Designing a minibinder against TsaE

The surface this binder covers is an exposed β-strand, together with the loops and short helical stretches beside it, on TsaE, a tRNA threonylcarbamoyladenosine biosynthesis protein from Bacillota. The binder is a 92-residue miniprotein. Nothing here is measured in a lab: the structures are predicted, and each effect is judged by the model's score for the interface.

Target sequence: MKIQIHSLAETQRFAQKMADLCRDKHVILCLDGDLGAGKTTWTQSFGKALGIQQVINSPTFTIMKSYTQGNGQPFYHIDAYRLEGIDQDLGFEDCFDEGICVIEWGNFIANQIPDDHISISIEEGIDEERTIEMTYTGSVSQTIVEAYND

Starting binder: MRRQVDIDGGPLSITNAEAFRHRGEIPVTVRLKAPGAGPLIMEVTVEEQFRAAAREYLDNHLGAEYSDEDIQRMVDQAAAVVAELLEEAARQ

Modelled complex:
């Protein structure tokens, strides 16, 4: 499905609605887009809506951070940008068994990502405008994505 | 294969794997894990990068159970292990 974003406020509303749909579920979300497309900004808004009190950021050298949602469930943020061309198992599988996982640059670790996941592609427009394409594989992800317009 | 080192027999474990990004630079990939929490995984070329991230991670996951002094001691101990790993990597 495609979603047109016209402002930062609309990006935040998209993130809030996704947080409401994902809350209390075991969900993996893969964010795609070029540098500057807004993947980390979206992740910050999404995590805040899930009740994460810490600032979610993606420092240059961090590959994975873990947080606690407002409901006590874990939240994992993976940025695989630094893993391009590196064939290394860093033990991500333990983090896919519960809670919510957001993966930036997932194509660099595609062989480690579970089949059931949501894919969110963010295409830059002018200023704060974005075009979102949201797809899924698997039944949990299907239920969430299909409920978005309900 | 990842190498695992327990810090002082305490609540932390560190595992490492070397990441080879450029021929002239050998960073160390470090997995820091507190009990009952998900890990911090990061690429380290300079110890100070690790200290800042480890302090934040431990505050977030252990700050309710441990004093600031205990948290800083854990950071110092973890950083000492990372420093040894960086020195070992530099000798390759």
């Amino acid at each position: 499905m495609k979603i047109q974003i016209h402002s930062l406020a609309e990006t935040q509303r998209f993130a809030q609605k996704m947080a409401d749909l994902c809350r209390d579920k075991h969900v993996i979300l893969c964010l795609d887009g070029d540098l500057g497309a807004g993947k980390t900004t979206w992740t910050q808004s999404f995590g805040k809506a899930l009740g994460i009190q810490q600032v979610i950021n993606s420092p240059t050298f961090t590959i994975m951070k873990s947080y606690t949602q407002g409901n006590g469930q874990p939240f994992y943020h993976i940025d695989a940008y630094r893993l391009e061309g590196i064939d290394q198992d860093l033990g991500f599988e333990d983090c896919f068994d519960e809670g919510i996982c957001v993966i930036e640059w997932g194509n660099f670790i595609a062989n480690q990502i579970p089949d059931d996941h949501i894919s969110i592609s963010i295409e830059e427009g002018i200023d704060e405008e974005r075009t979102i394409e949201m797809t899924y594989t698997g039944s949990v992800s299907q239920t969430i994505v299909e409920a978005y317009n309900d | 294969m990842r190498r695992q080192v327990d810090i002082d027999g305490g609540p932390l474990s560190i595992t490492n794997a070397e990441a080879f990004r450029h021929r002239g630079e050998i960073p160390v990939t470090v997995r820091l894990k507190a009990p009952g929490a998900g890990p911090l995984i990061m690429e380290v070329t300079v110890e100070e990068q690790f200290r800042a991230a480890a302090r934040e991670y431990l505050d977030n996951h252990l700050g309710a159970e441990y004093s600031d002094e205990d948290i800083q001691r854990m950071v110092d101990q973890a950083a000492a292990v990372v420093a040894e790993l960086l020195e070992e990597a530099a000798r390759q």

At the start, the binder's fourth strand pairs with the target, I41 and E43 making backbone hydrogen bonds to target F61, I63 and M64. Binder R31, E43 and E56 form salt bridges with target D94, R82 and K65, respectively. Each variant is built on and compared with the working design, the best one so far, and every replacement is in the binder.

The first variant combines I7L and N16Q and scores about level with the start. Both replacements are conservative, and neither position holds a steady contact with the target before or after.

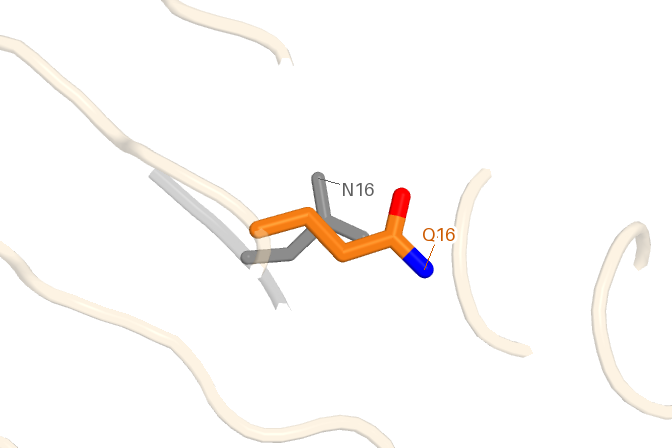
N16Q, with no target residue close enough to draw; close-ups show the old side chain in gray, the new one in orange and target residues in blue. Here and below, any dashes link polar atoms that lie close in one sampled model; only those that persist from model to model count as bonds in the text.

E56M is predicted to bind more weakly. The glutamate, on the binder's first helix, pairs with the positive charge of target K65. Methionine has similar reach but no charge, and the model no longer places the binder with confidence.

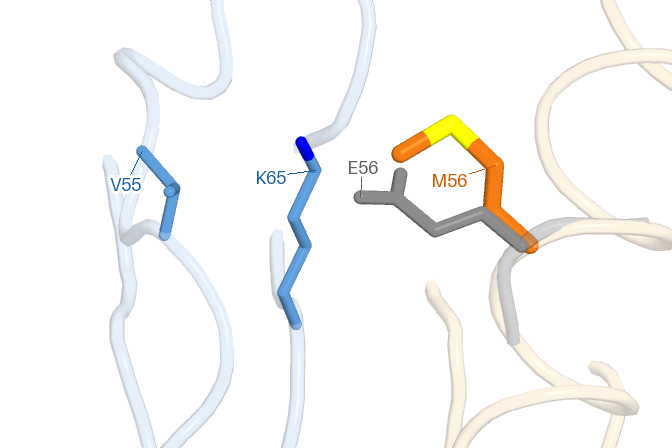
E56M with target V55 and K65.

R21K with L40V is predicted to be tolerated, without gain. Position 21, on the second strand, goes from grazing target Y81 to grazing R82, while either side chain at 40 only brushes target T62, M64 and K65. Binder P39 loses its contact with target C95 at no apparent cost.

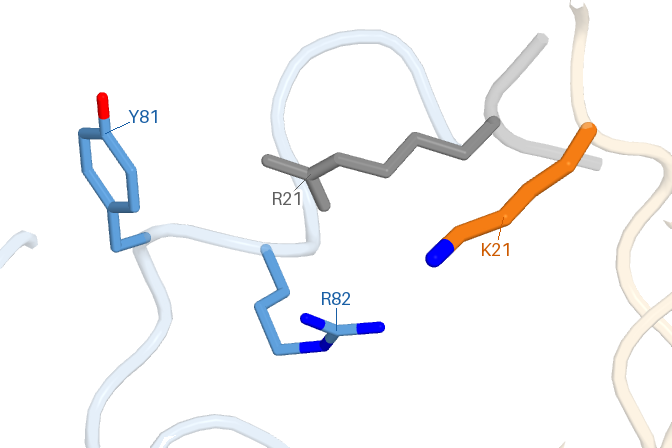
R21K with target Y81 and R82.

With E56V, the modelled interaction gets weaker. Short, nonpolar valine cannot form the salt bridge to target K65, and the binder's placement becomes uncertain.

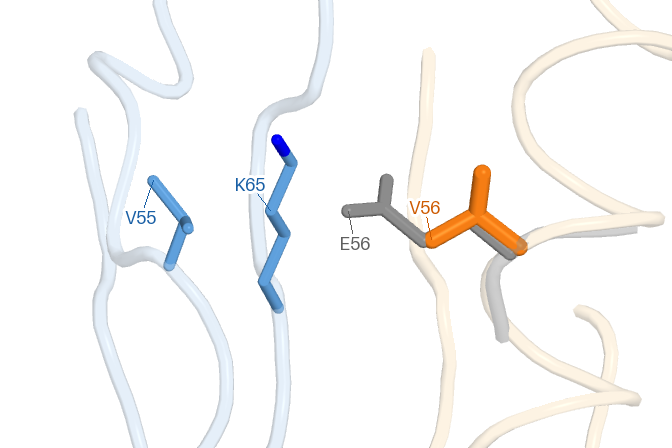
E56V with target V55 and K65.

I41T together with N60G is predicted to bind far worse. The isoleucine nestles among target I63, M64, L90 and F92, a greasy patch that probably suits polar threonine poorly. Glycine removes the side chain that rests against target Q54 and may also loosen the helix. No reliable complex emerges, and either change could be responsible.

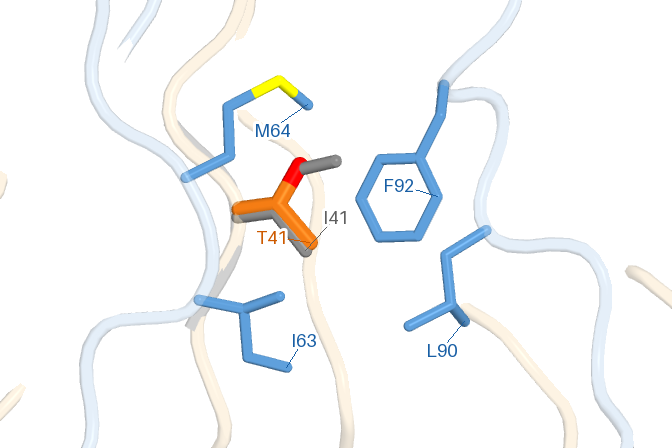
I41T with target I63, M64, L90 and F92.

R21M leaves the score essentially unchanged. The arginine only skims target Y81, and methionine makes no lasting contact, so a positive charge seems unnecessary here.

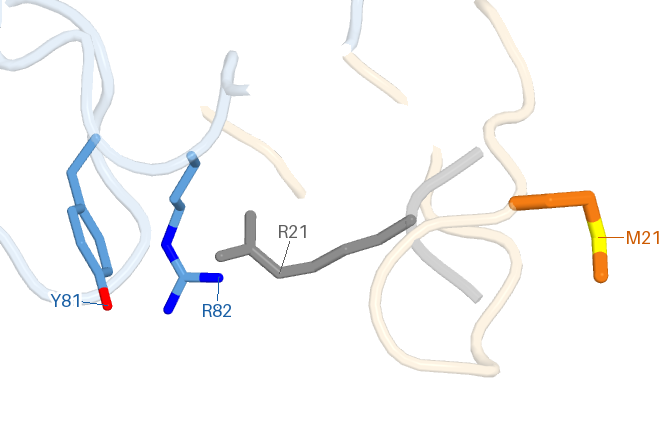
R21M with target Y81 and R82.

The variant carrying I41V and Y57L is inferior by the score, and its docking is uncertain. Valine stays hydrophobic but has one carbon fewer to fill the patch around target L90 and F92. Y57 has only a glancing contact with target S66, though it could help support the binder's fold, so the loss cannot be assigned to valine alone.

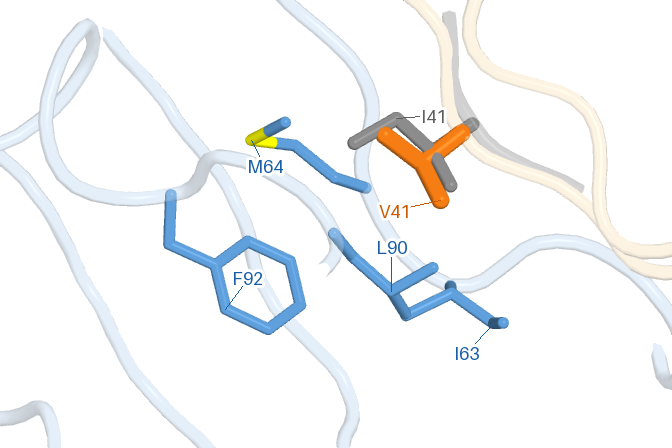
I41V with target I63, M64, L90 and F92.

N16Y with H61F is predicted to bind far more tightly and becomes the working design. On the binder's helix, phenylalanine gives up the histidine's hydrogen bonds to target S66 but still lies against that residue. Position 16 has no steady contact either way, while binder R31 gains a hydrogen bond to the backbone of target L90. A nonpolar ring may sit more comfortably over the target strand, but the contacts do not fully explain the gain or show which replacement supplies it.

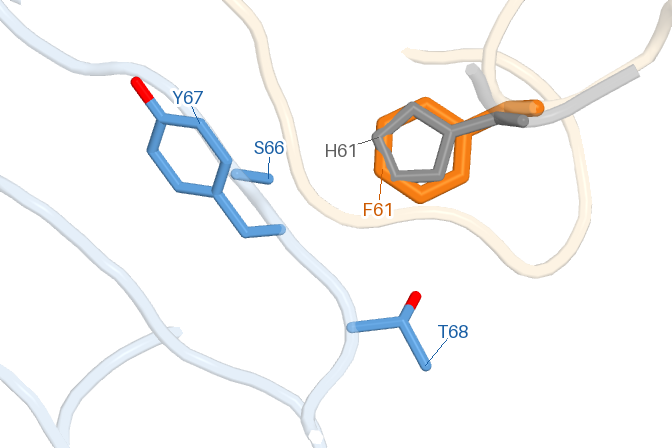
H61F with target S66, Y67 and T68.

E56K is predicted to be severely damaging. The salt bridge disappears, and lysine finds no steady partner, plausibly because target K65 repels it. A contact gained between binder M42 and target T62 does not compensate.

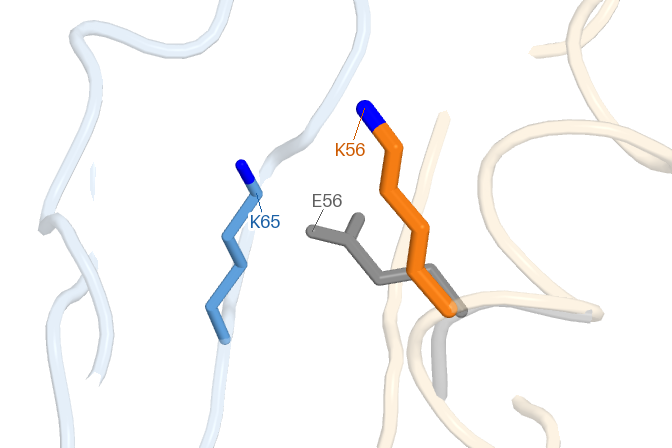
E56K with target K65.

Pairing H22A with F61H makes the modelled interaction much weaker. The restored histidine recovers its hydrogen bonds to target S66, while binder P39 loses its backbone bond to the same residue. Position 22 has no stable target contact in either form, and Y16 is still present, which points toward a preference for phenylalanine at binder position 61. An indirect effect of H22A remains possible.

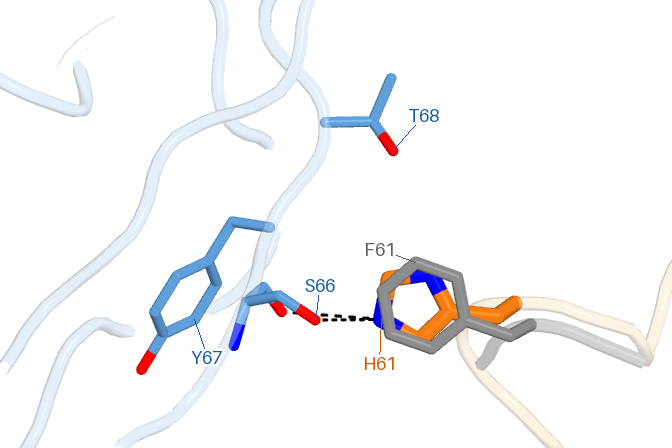
Binder F61H with target S66, Y67 and T68.

F20Y plus I41F is far inferior by the score, with no dependable binding arrangement. Binder F20 leans on target I86, and tyrosine adds a hydroxyl to that nonpolar contact. At 41, an aromatic ring may be too bulky for the space isoleucine fills. The two effects cannot be separated.

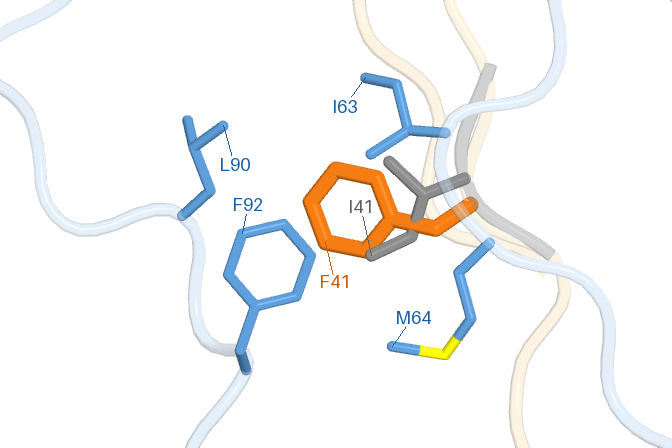
I41F with target I63, M64, L90 and F92.

P27A is predicted to bind better and joins the working design. Neither residue engages the target steadily, but binder V44 now meets target F61. Proline lacks a backbone NH and fits poorly in many β-strands, so alanine may let the third strand settle and improve the interface indirectly.

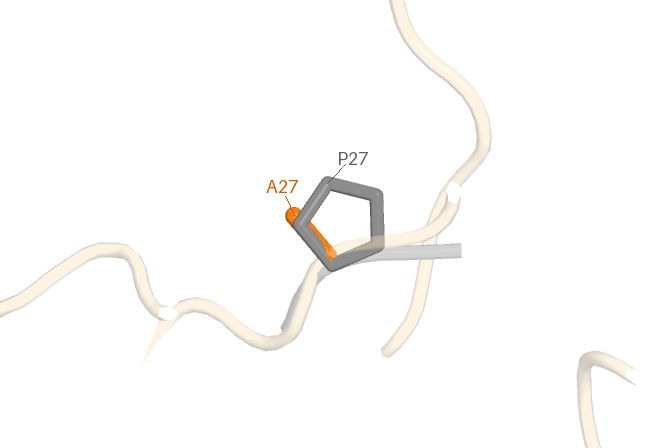
P27A, with no target residue close enough to draw.

G38H with E56M is predicted to bind much more weakly, and the model cannot settle on a placement. The glycine lies in a loop that skirts target S66 and Y76, where histidine could crowd the interface or strain the turn. E56M removes the bridge to target K65 and was already unfavorable alone, so the histidine's share is unclear.

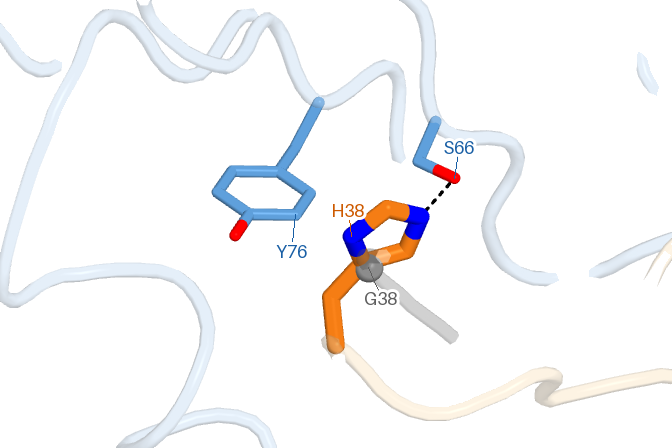
G38H with target S66 and Y76.

The combination of R23N and E56L is predicted to bind worse. Two salt bridges vanish, one from the binder's loop residue 23 to target E84 and the other from 56 to target K65. Neither new side chain makes a steady contact in their place.

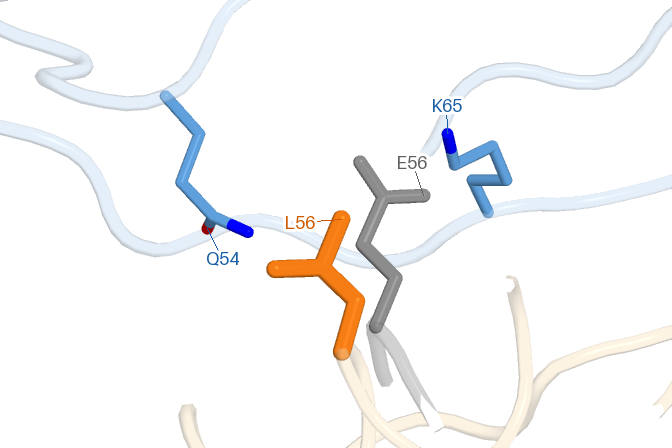
E56L with target Q54 and K65.

Q4K makes no appreciable difference to the score. It adds a charge on the binder's first strand, where neither side chain has a regular partner on the target.

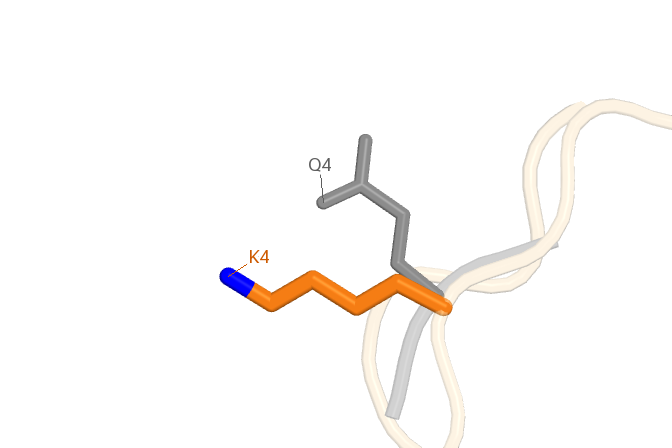
Q4K, with no target residue close enough to draw.

R23N alone is predicted to be tolerated, and the working design stays as it is. The bridge to target E84 is lost and appears dispensable. That makes E56L the likely cause of the decline when the two were combined.

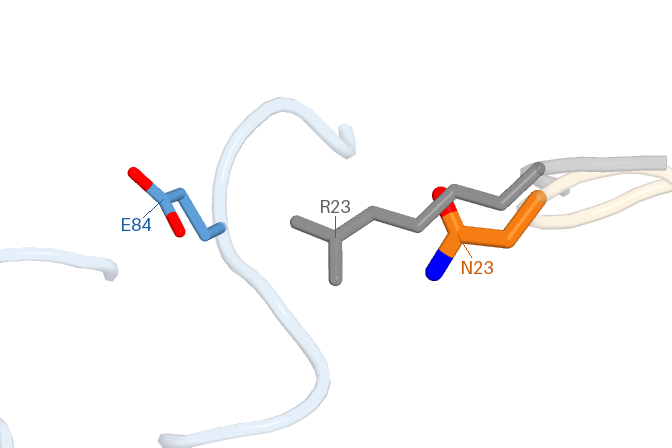
R23N with target E84.

G36N with E43Q is superior by the score, and both are kept. Loop position 36 has no steady target contact before or after. Glutamine at 43 preserves the backbone pairing with target F61, trades the salt bridge to R82 for a hydrogen bond, and adds contact with I63. Binder T29 gains packing and a hydrogen bond with target Q88, while Y16 loses a hydrogen bond it had by then formed to that residue. A neutral amide may suit this partly nonpolar spot, though neither replacement is tested alone.

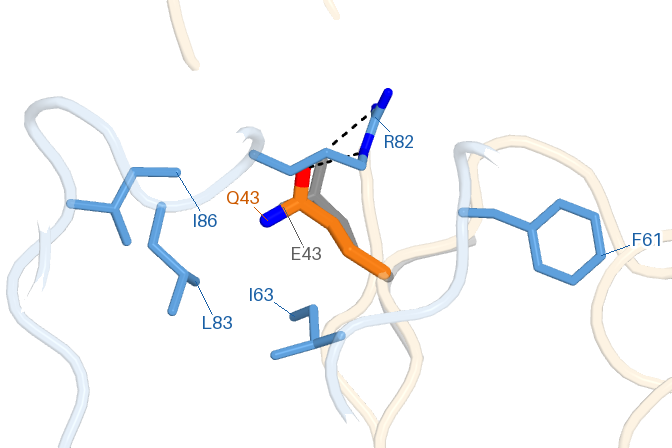
E43Q with target F61, I63, R82, L83 and I86.

This is the best design overall. It carries N16Y, P27A, G36N, E43Q and H61F, has a confidently modelled interface, and is predicted to bind far better than the start.

Final binder: MRRQVDIDGGPLSITYAEAFRHRGEIAVTVRLKAPNAGPLIMQVTVEEQFRAAAREYLDNFLGAEYSDEDIQRMVDQAAAVVAELLEEAARQ

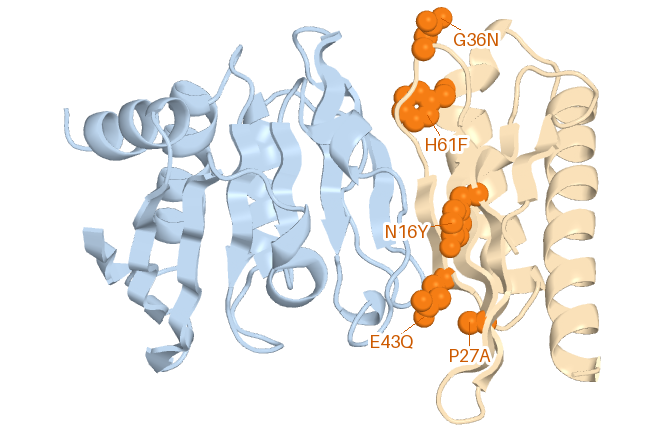
The final complex, with the target in pale blue, the binder in pale orange and side chains that differ from the start as orange spheres.

For this target, the predictions favor a binder strand that pairs with target F61, I63 and M64 and sets an isoleucine, I41, against I63, M64, L90 and F92. Smaller, polar and aromatic substitutes all fare worse, though each comes with a second replacement. The clearest preference is for glutamate at binder 56, opposite target K65: nonpolar residues are unfavorable there, and lysine especially so. The salt bridge to target E84, by contrast, is optional.

Around that core, the favored design has phenylalanine at binder 61 over target S66 and glutamine at 43 beside target R82, both supported only by paired changes. Binder Y16 and T29 cover target Q88 and L90, F20 meets I86, R31 pairs with D94, and P39 rests against M64 and C95. Binder M42, V44 and Q49 surround target F61. The predictions also favor alanine over proline at binder 27, and suggest caution about histidine at 61 or bulk at 38.